Designing a minibinder against an FCD domain-containing protein

The target is an FCD domain-containing protein from Micrococcaceae.

Target sequence: MRRRLAIETYAAVQIDTQEETLTGLQSIVDQMRRAADVGVLQDVNELDLKFHELLVRSADSTHALQIWNNVQPRIRMQIYKLSARHSAIQDIPQEHQELVDAFRSNDKELIKERVKDHIIGSAQRLLSKENDSA

Starting binder sequence: MSISSSASGFSEAEKTAIAEILGKELLELLAQFEALVAAVIKKAQDKKNKGKGKDDDDDDEEIERLVEKAWAVLRQIWSKFMEVFLFFSSSSQ

The predicted pose of the binder on its target:
């Protein structure tokens, strides 16, 4: 659709992420890494929700917040249902660290690349699940 | 229709239309996520009710594949929210 192409094009526009937001995102990533290191996967998943909520709220947009509020309770319920089943989500802290690093650079080409890598990297890690002795 | 990377202003009608597209795509991914989680739970319950049978190893492999697909769809949901963030952060100037 032409609007989807427009979304992808305009997502490349540089954003001004405030230092307070970046510090909050980094704190969440640090907590994710500690939770993953000790194997508390429920905490990693909860922190993943908090990371994306903080990011969405930082857009300061009623449209973005409305989208989040419409879907977040359902996402949370499914994560809760799934959290008793192990998965290799220890890569989540690294993926989020790379996003935070890109936002800190304020380099819109790097941000675009890392957003693409965030999607592609998730798929690649799933395809390489043999490393998890599945 | 003209798309420019230097255009910072979208009309409210344009923002609403884009929000509808992104919201619809998220609802579609969310429905996929919910279906996969339901399938995981059903398969695990069916395996438990059957006890030890000839399909036991196949059930375990199917459950693990469904779990991995569910997590993959969640990552697609998060990536879609990244698109939401990037668009509405840039368009609010």
């Amino acid at each position: 659709m032409r609007r989807r192409l427009a979304i992808e094009t305009y997502a490349a526009v540089q954003i001004d992420t405030q230092e307070e937001t970046l510090t909050g995102l980094q704190s969440i990533v640090d907590q994710m890494r500690r939770a993953a290191d000790v194997g508390v996967l429920q905490d990693v998943n909860e922190l993943d929700l908090k990371f994306h909520e903080l990011l969405v709220r930082s857009a300061d947009s009623t449209h973005a917040l409305q989208i989040w509020n419409n879907v977040q309770p359902r996402i949370r319920m499914q994560i809760y249902k799934l959290s008793a089943r192990h998965s290799a989500i220890q890569d989540i802290p690294q993926e989020h660290q790379e996003l935070v690093d890109a936002f800190r650079s304020n380099d819109k080409e790097l941000i675009k690349e890392r957003v693409k890598d965030h999607i592609i990297g998730s798929a690649q890690r799933l395809l390489s699940k043999e490393n998890d002795s599945a | 229709m003209s798309i420019s990377s230097s255009a910072s202003g979208f009309s409210e009608a344009e923002k609403t239309a884009i929000a509808e597209i992104l919201g619809k795509e998220l609802l579609e991914l969310l429905a996929q996520f919910e279906a996969l989680v339901a399938a995981v739970i059903k398969k695990a319950q069916d395996k438990k009710n059957k006890g030890k049978g000839k399909d036991d190893d196949d059930d375990d492999e199917e459950i693990e594949r469904l779990v991995e697909k569910a997590w993959a769809v969640l990552r697609q949901i998060w990536s879609k929210f990244m698109e939401v963030f990037l668009f509405f952060s840039s368009s609010s100037q």

Every structure and outcome here is computed, with nothing measured in an assay.

Candidate 1. Given tryptophan 71 to phenylalanine and phenylalanine 88 to leucine, the binder is expected to fall far short of the parent, our best design so far, which is presently the starting sequence. In the binder's second helix, Trp71 lies against target Asn45 and Leu82, whereas Phe71 meets Leu82 and Ser87. Farther along, Leu88 keeps target His63 and Ala64 but loses Ser61. The pose shifts, and other contacts drop away. Shrinking both aromatic side chains may loosen the helix's seating, but we cannot divide the blame. The parent stays.

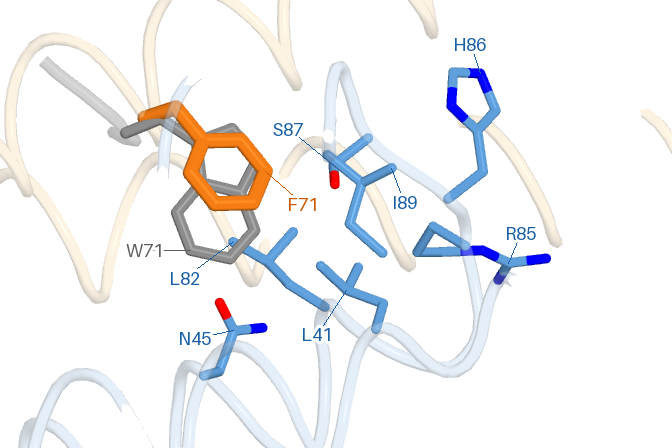
Tryptophan 71 to phenylalanine near target Asn45, Leu82 and Ser87, with the old side chain gray, the new one orange and target residues blue. Only one of the repeated predictions is pictured each time, with dashes for its possible hydrogen bonds; the discussion ignores those that don't recur across predictions.

Candidate 2. Under serine 4 to proline, predicted affinity hardly moves. This position lies in the binder's opening loop, and neither residue makes a lasting contact with the target. Proline restricts the backbone, but that seems to matter little here. The swap is set aside.

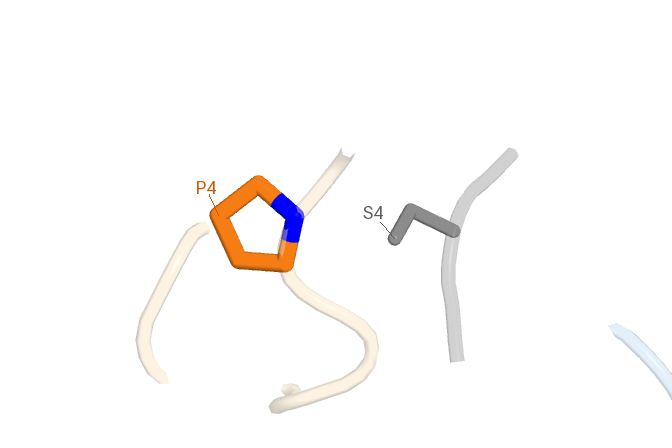
Serine 4 to proline, with the old binder laid onto the new pose and no target residue near enough to draw.

Candidate 3. For valine 40 to alanine, modelled binding is about the same as the parent's. Val40, in the binder's first helix, touches target Leu82, which the shorter alanine no longer reaches. Binder Val67 picks up that leucine, perhaps making up for the lost hydrophobic contact. We keep valine.

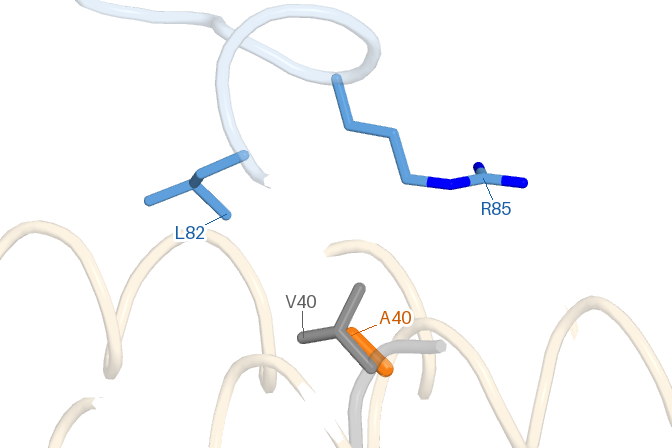
Valine 40 to alanine beside target Leu82 and Arg85.

Candidate 4. Given serine 90 to glycine, the variant is expected to roughly equal the parent. Ser90, at the end of the binder's second helix, rests against target Val13, and glycine gives up that contact. A small polar side chain buries little hydrophobic surface, so there is probably little to lose. The parent is unchanged.

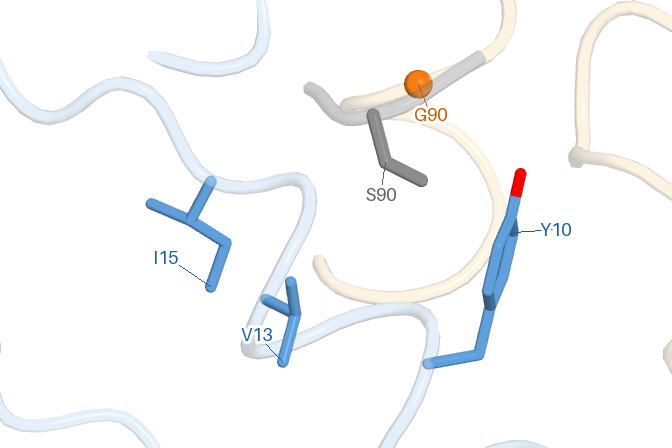
Serine 90 to glycine near target Tyr10, Val13 and Ile15.

Candidate 5. Under alanine 19 to leucine, computed affinity holds about steady. Both residues meet target His63 from the binder's first helix, and the larger one finds no new partner. Elsewhere, binder Met82 and Val84 lose touch with target Phe103 and Ile67, respectively. Extra bulk seems to earn nothing here, and alanine stays.

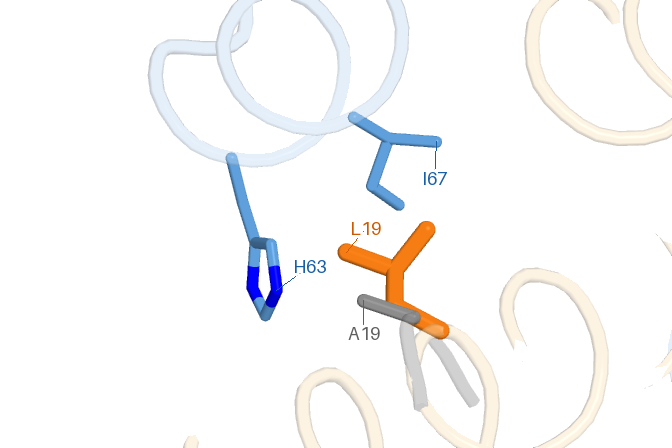
Alanine 19 to leucine beside target His63 and Ile67.

Candidate 6. With tryptophan 71 to threonine, predicted binding remains close to the parent's. Threonine gives up the ring's contacts with target Asn45 and Leu82 and only grazes Ile89. Meanwhile, binder Ser79 gains a hydrogen bond to the backbone of target His118, which may compensate. A large ring at 71 is therefore not indispensable in the model, so its shrinkage alone is a poor explanation for candidate 1. The swap is not carried forward.

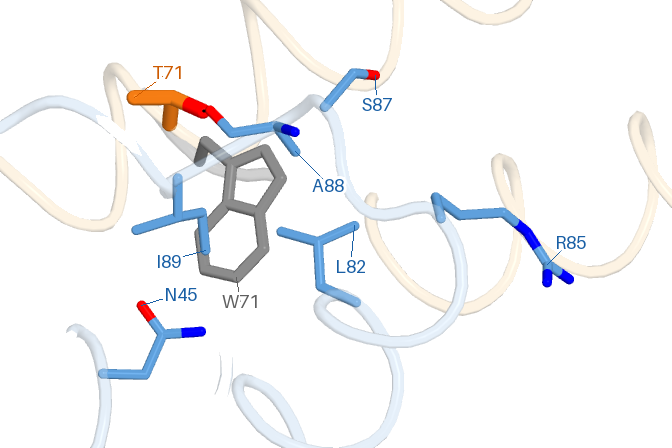
Tryptophan 71 to threonine near target Asn45, Leu82 and Ile89.

Candidate 7. Given isoleucine 21 to valine, the variant is expected to bind about as well as the parent. Ile21, in the binder's first helix, leans on target Arg3, while valine, one carbon smaller, makes no consistent contact. Touching a flexible arginine near the end of the target chain probably contributes little. We keep isoleucine.

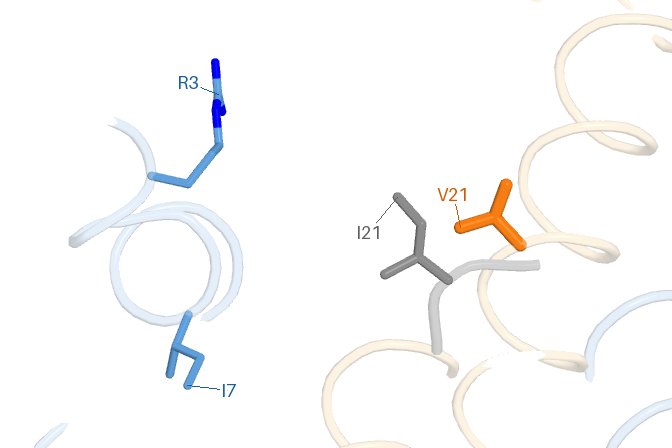
Isoleucine 21 to valine near target Arg3 and Ile7.

Candidate 8. Under isoleucine 41 to glutamine and glutamine 93 to serine, predicted affinity is essentially unmoved. In the binder's first helix, Gln41 preserves the contact that Ile41 makes with target Lys81. Lysine has a hydrocarbon stem and a charged tip, so it can plausibly accept either neighbor. At the binder's tail, Ser93 loses only a faint contact with target Gln14. Neither swap is kept.

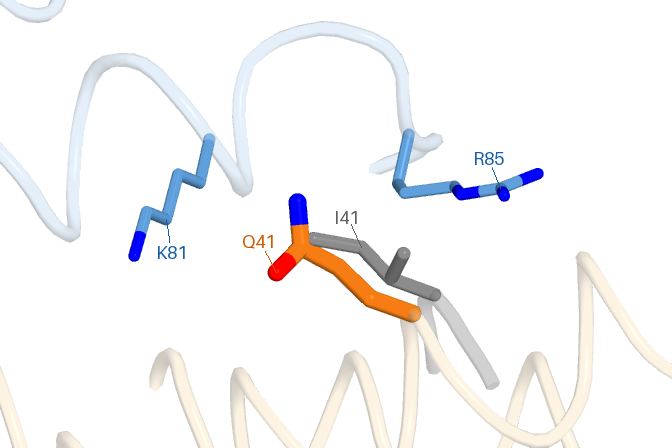
Isoleucine 41 to glutamine beside target Lys81 and Arg85.

Candidate 9. For phenylalanine 33 to serine, modelled binding deteriorates relative to the parent. Phe33 reaches from the binder's first helix across target Gln78, Ile79 and Leu82, whereas serine merely brushes Gln78. A small polar residue probably leaves this largely hydrophobic patch poorly covered. Because the swap comes alone, we can assign the loss to this position. Phenylalanine stays.

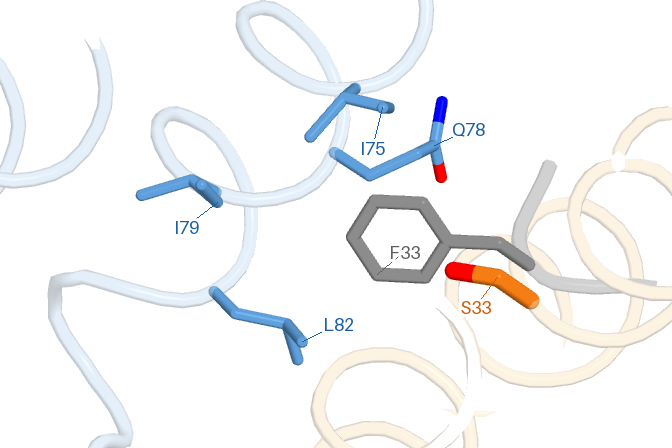
Phenylalanine 33 to serine facing target Gln78, Ile79 and Leu82.

Candidate 10. Given glycine 23 to tyrosine and serine 92 to asparagine, the variant is expected to surpass the parent. Gly23, in the binder's first helix, scarcely reaches target Ile67, but tyrosine spreads over Ile67, Asn70 and Val71. Its broad ring and hydroxyl suit a surface that mixes hydrophobic and polar groups. In the binder's tail, Asn92 replaces a glancing contact with target Ala59 with a hydrogen bond to the backbone of Asp60. Either swap could supply the gain, and both pass into the new parent.

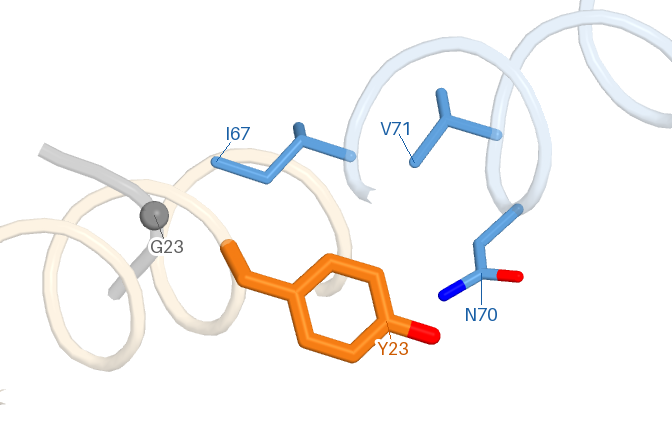
Glycine 23 to tyrosine against target Ile67, Asn70 and Val71.

Candidate 11. Under methionine 82 to isoleucine, predicted affinity rises above that of the new parent. In the binder's second helix, Met82 touches target Leu55 and Leu99, while Ile82 touches Leu99 and Val115. Binder Leu86 also gains target Ile111. Both side chains at 82 are hydrophobic, so the likely difference is shape: the branched, less flexible isoleucine may sit more snugly among these residues. The swap joins Tyr23 and Asn92 in the parent.

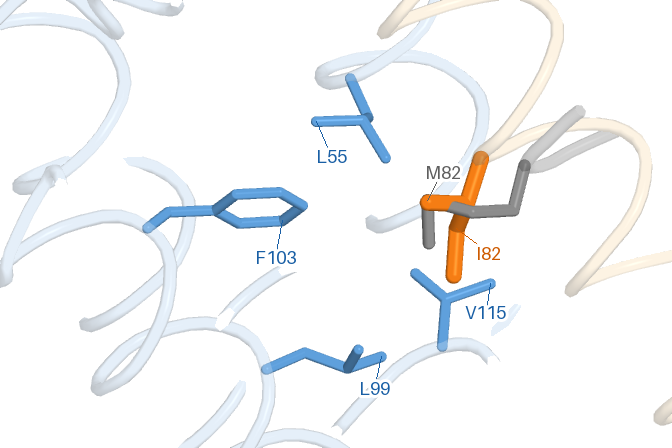
Methionine 82 to isoleucine among target Leu55, Leu99, Phe103 and Val115.

Candidate 12. With phenylalanine 33 to isoleucine, computed binding stays about level with the parent's. Isoleucine keeps target Gln78 but loses Ile79 and Leu82. The pose shifts, bringing binder Ala70 against target Leu82 and binder Leu30 against target Val71. Set beside the serine result, this suggests that a sizable hydrophobic residue can suffice at 33, perhaps helped by that rearrangement. Phenylalanine is retained.

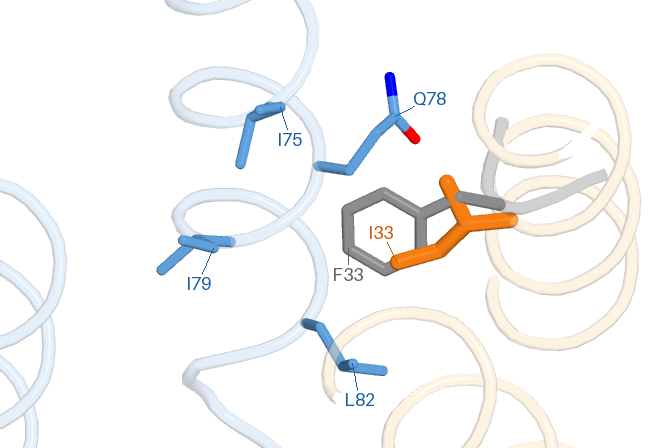
Phenylalanine 33 to isoleucine facing target Gln78, Ile79 and Leu82.

Candidate 13. Given phenylalanine 10 to tryptophan, the variant is expected to roughly match the parent. This residue in the binder's opening loop trades target Ala6 for Tyr10. Other contacts appear, including a salt bridge from binder Glu25 to target Arg4, yet they bring no clear predicted benefit. More contacts need not make a better design, and the parent stays.

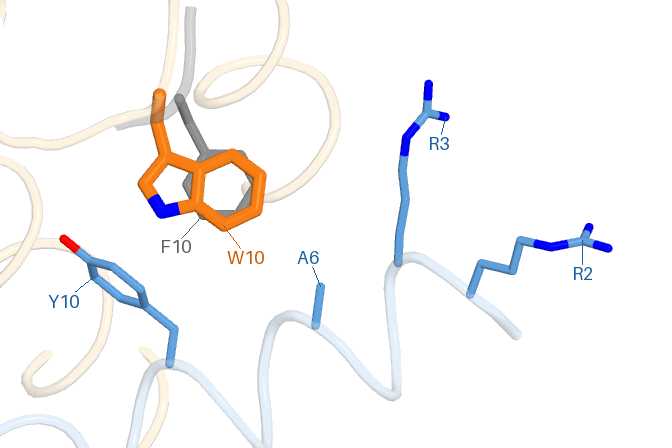
Phenylalanine 10 to tryptophan near target Ala6 and Tyr10.

Candidate 14. Under lysine 69 to glutamine and tryptophan 71 to leucine, predicted affinity falls. Neither residue at binder position 69 holds a contact with the target. Trp71 here meets target Asn45, Leu82 and His86, while leucine only skims Leu82 and Ser87. That loss is the visible suspect, but the even smaller threonine is tolerated in an earlier parent, and removing the charge at 69 may matter too. The contacts do not settle the cause, and both swaps are dropped.

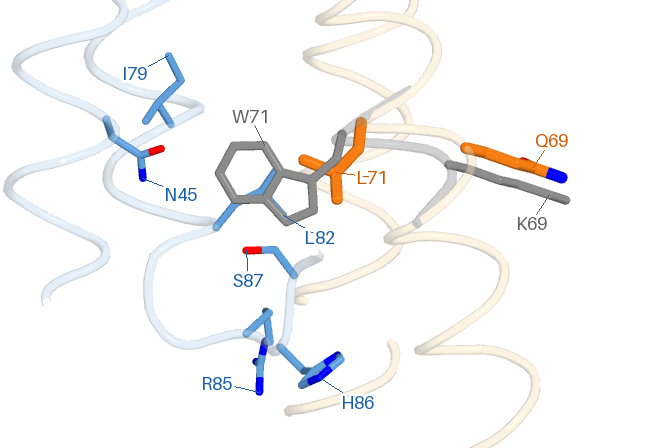
Tryptophan 71 to leucine, made with lysine 69 to glutamine, near target Asn45, Leu82, His86 and Ser87.

Candidate 15. For phenylalanine 88 to lysine, modelled binding is weaker than the parent's. Phe88, late in the binder's second helix, covers target Ser61, His63 and Ala64, and lysine holds on to none of them. Binder Val84 and Phe85 also lose target Ile67 and Phe103, respectively. A flexible, charged chain is probably a poor substitute for a flat ring on this surface. That reading also fits candidate 1, although leucine is never tested alone. Phe88 stays.

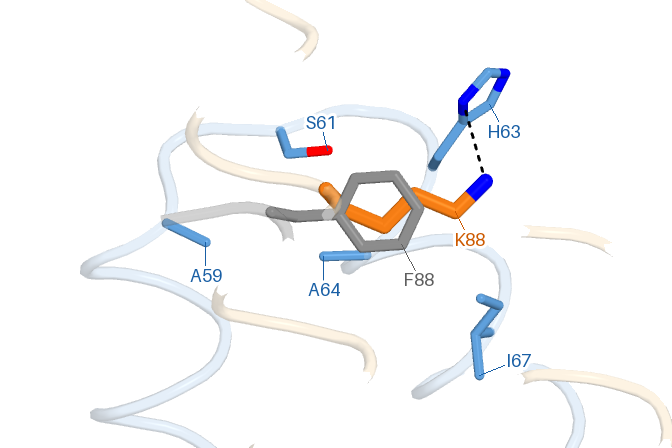
Phenylalanine 88 to lysine near target Ser61, His63 and Ala64.

Candidate 16. Given phenylalanine 85 to methionine, the variant is expected to be on a par with the parent. From the binder's second helix, methionine keeps target Leu55 and Phe103 and loses only Ala59. Its long, nonpolar side chain appears to do most of the ring's work. With no clear gain, we keep the parent.

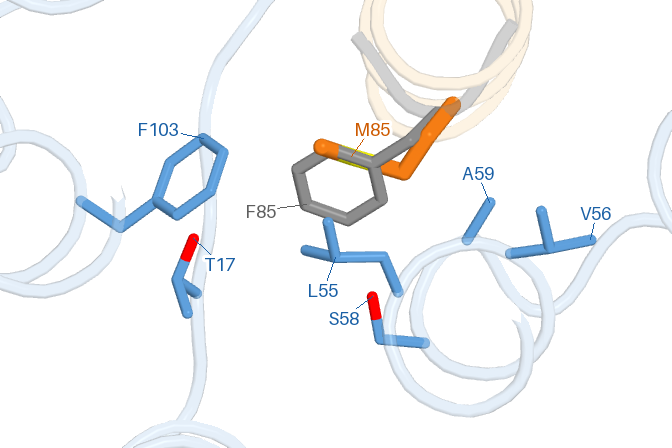
Phenylalanine 85 to methionine among target Leu55, Ala59 and Phe103.

Candidate 17. Under leucine 30 to alanine and asparagine 92 to lysine, predicted affinity changes little. In the binder's first helix, Ala30 keeps only a trace of leucine's contact with target Arg74 and Ile75. Binder Leu26 and Phe33 gain target Val71 and Ile75, respectively, possibly filling in. At 92, both residues just brush target Ala59 and Asp60, so the earlier hydrogen bond is not a dependable feature. Neither swap is kept.

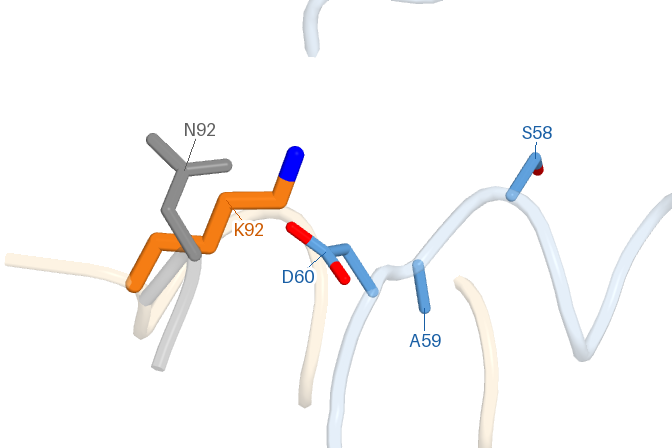
Asparagine 92 to lysine beside target Ser58, Ala59 and Asp60.

The best design overall is candidate 11, which carries glycine 23 to tyrosine, methionine 82 to isoleucine and serine 92 to asparagine. It is predicted to bind better than the starting design, and its interface is modelled with confidence.

Final binder sequence: MSISSSASGFSEAEKTAIAEILYKELLELLAQFEALVAAVIKKAQDKKNKGKGKDDDDDDEEIERLVEKAWAVLRQIWSKFIEVFLFFSSSNQ

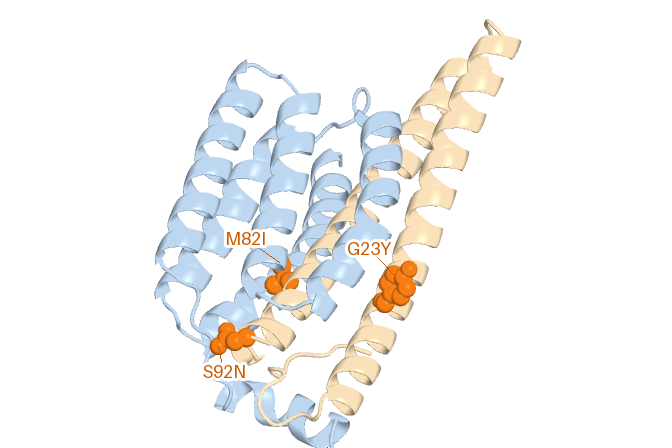
The whole final complex, with the target pale blue, the binder pale orange and side chains that differ from the start as orange spheres.

For this target, the predictions favor well-fitted hydrophobic side chains on both binder helices. They favor isoleucine over methionine at binder position 82, against target Leu99 and Val115, and an aromatic ring at 88, over target Ser61, His63 and Ala64. Binder position 33 appears to need hydrophobic bulk near target Gln78, Ile79 and Leu82, while 85 accepts phenylalanine or methionine against target Leu55 and Phe103. Tyrosine at 23, covering target Ile67, Asn70 and Val71, is favored together with Asn92, though their separate contributions are unknown.

Binder Trp78 and Phe81 sit at the heart of the modelled interface, both touching target Trp68, with Trp78 also hydrogen bonding to target Asp48. Salt bridges join binder Glu34 to target Arg74 and binder Arg75 to target Glu95. None of these binder positions is varied, so only the structure argues for keeping them.

The swaps tried at binder positions 4, 10, 19, 21, 40 and 90 make little predicted difference. The predictions disfavor serine at 33, lysine at 88, and the pairings of Phe71 with Leu88 and Gln69 with Leu71. Tryptophan remains the cautious choice at 71, even though threonine is tolerated there.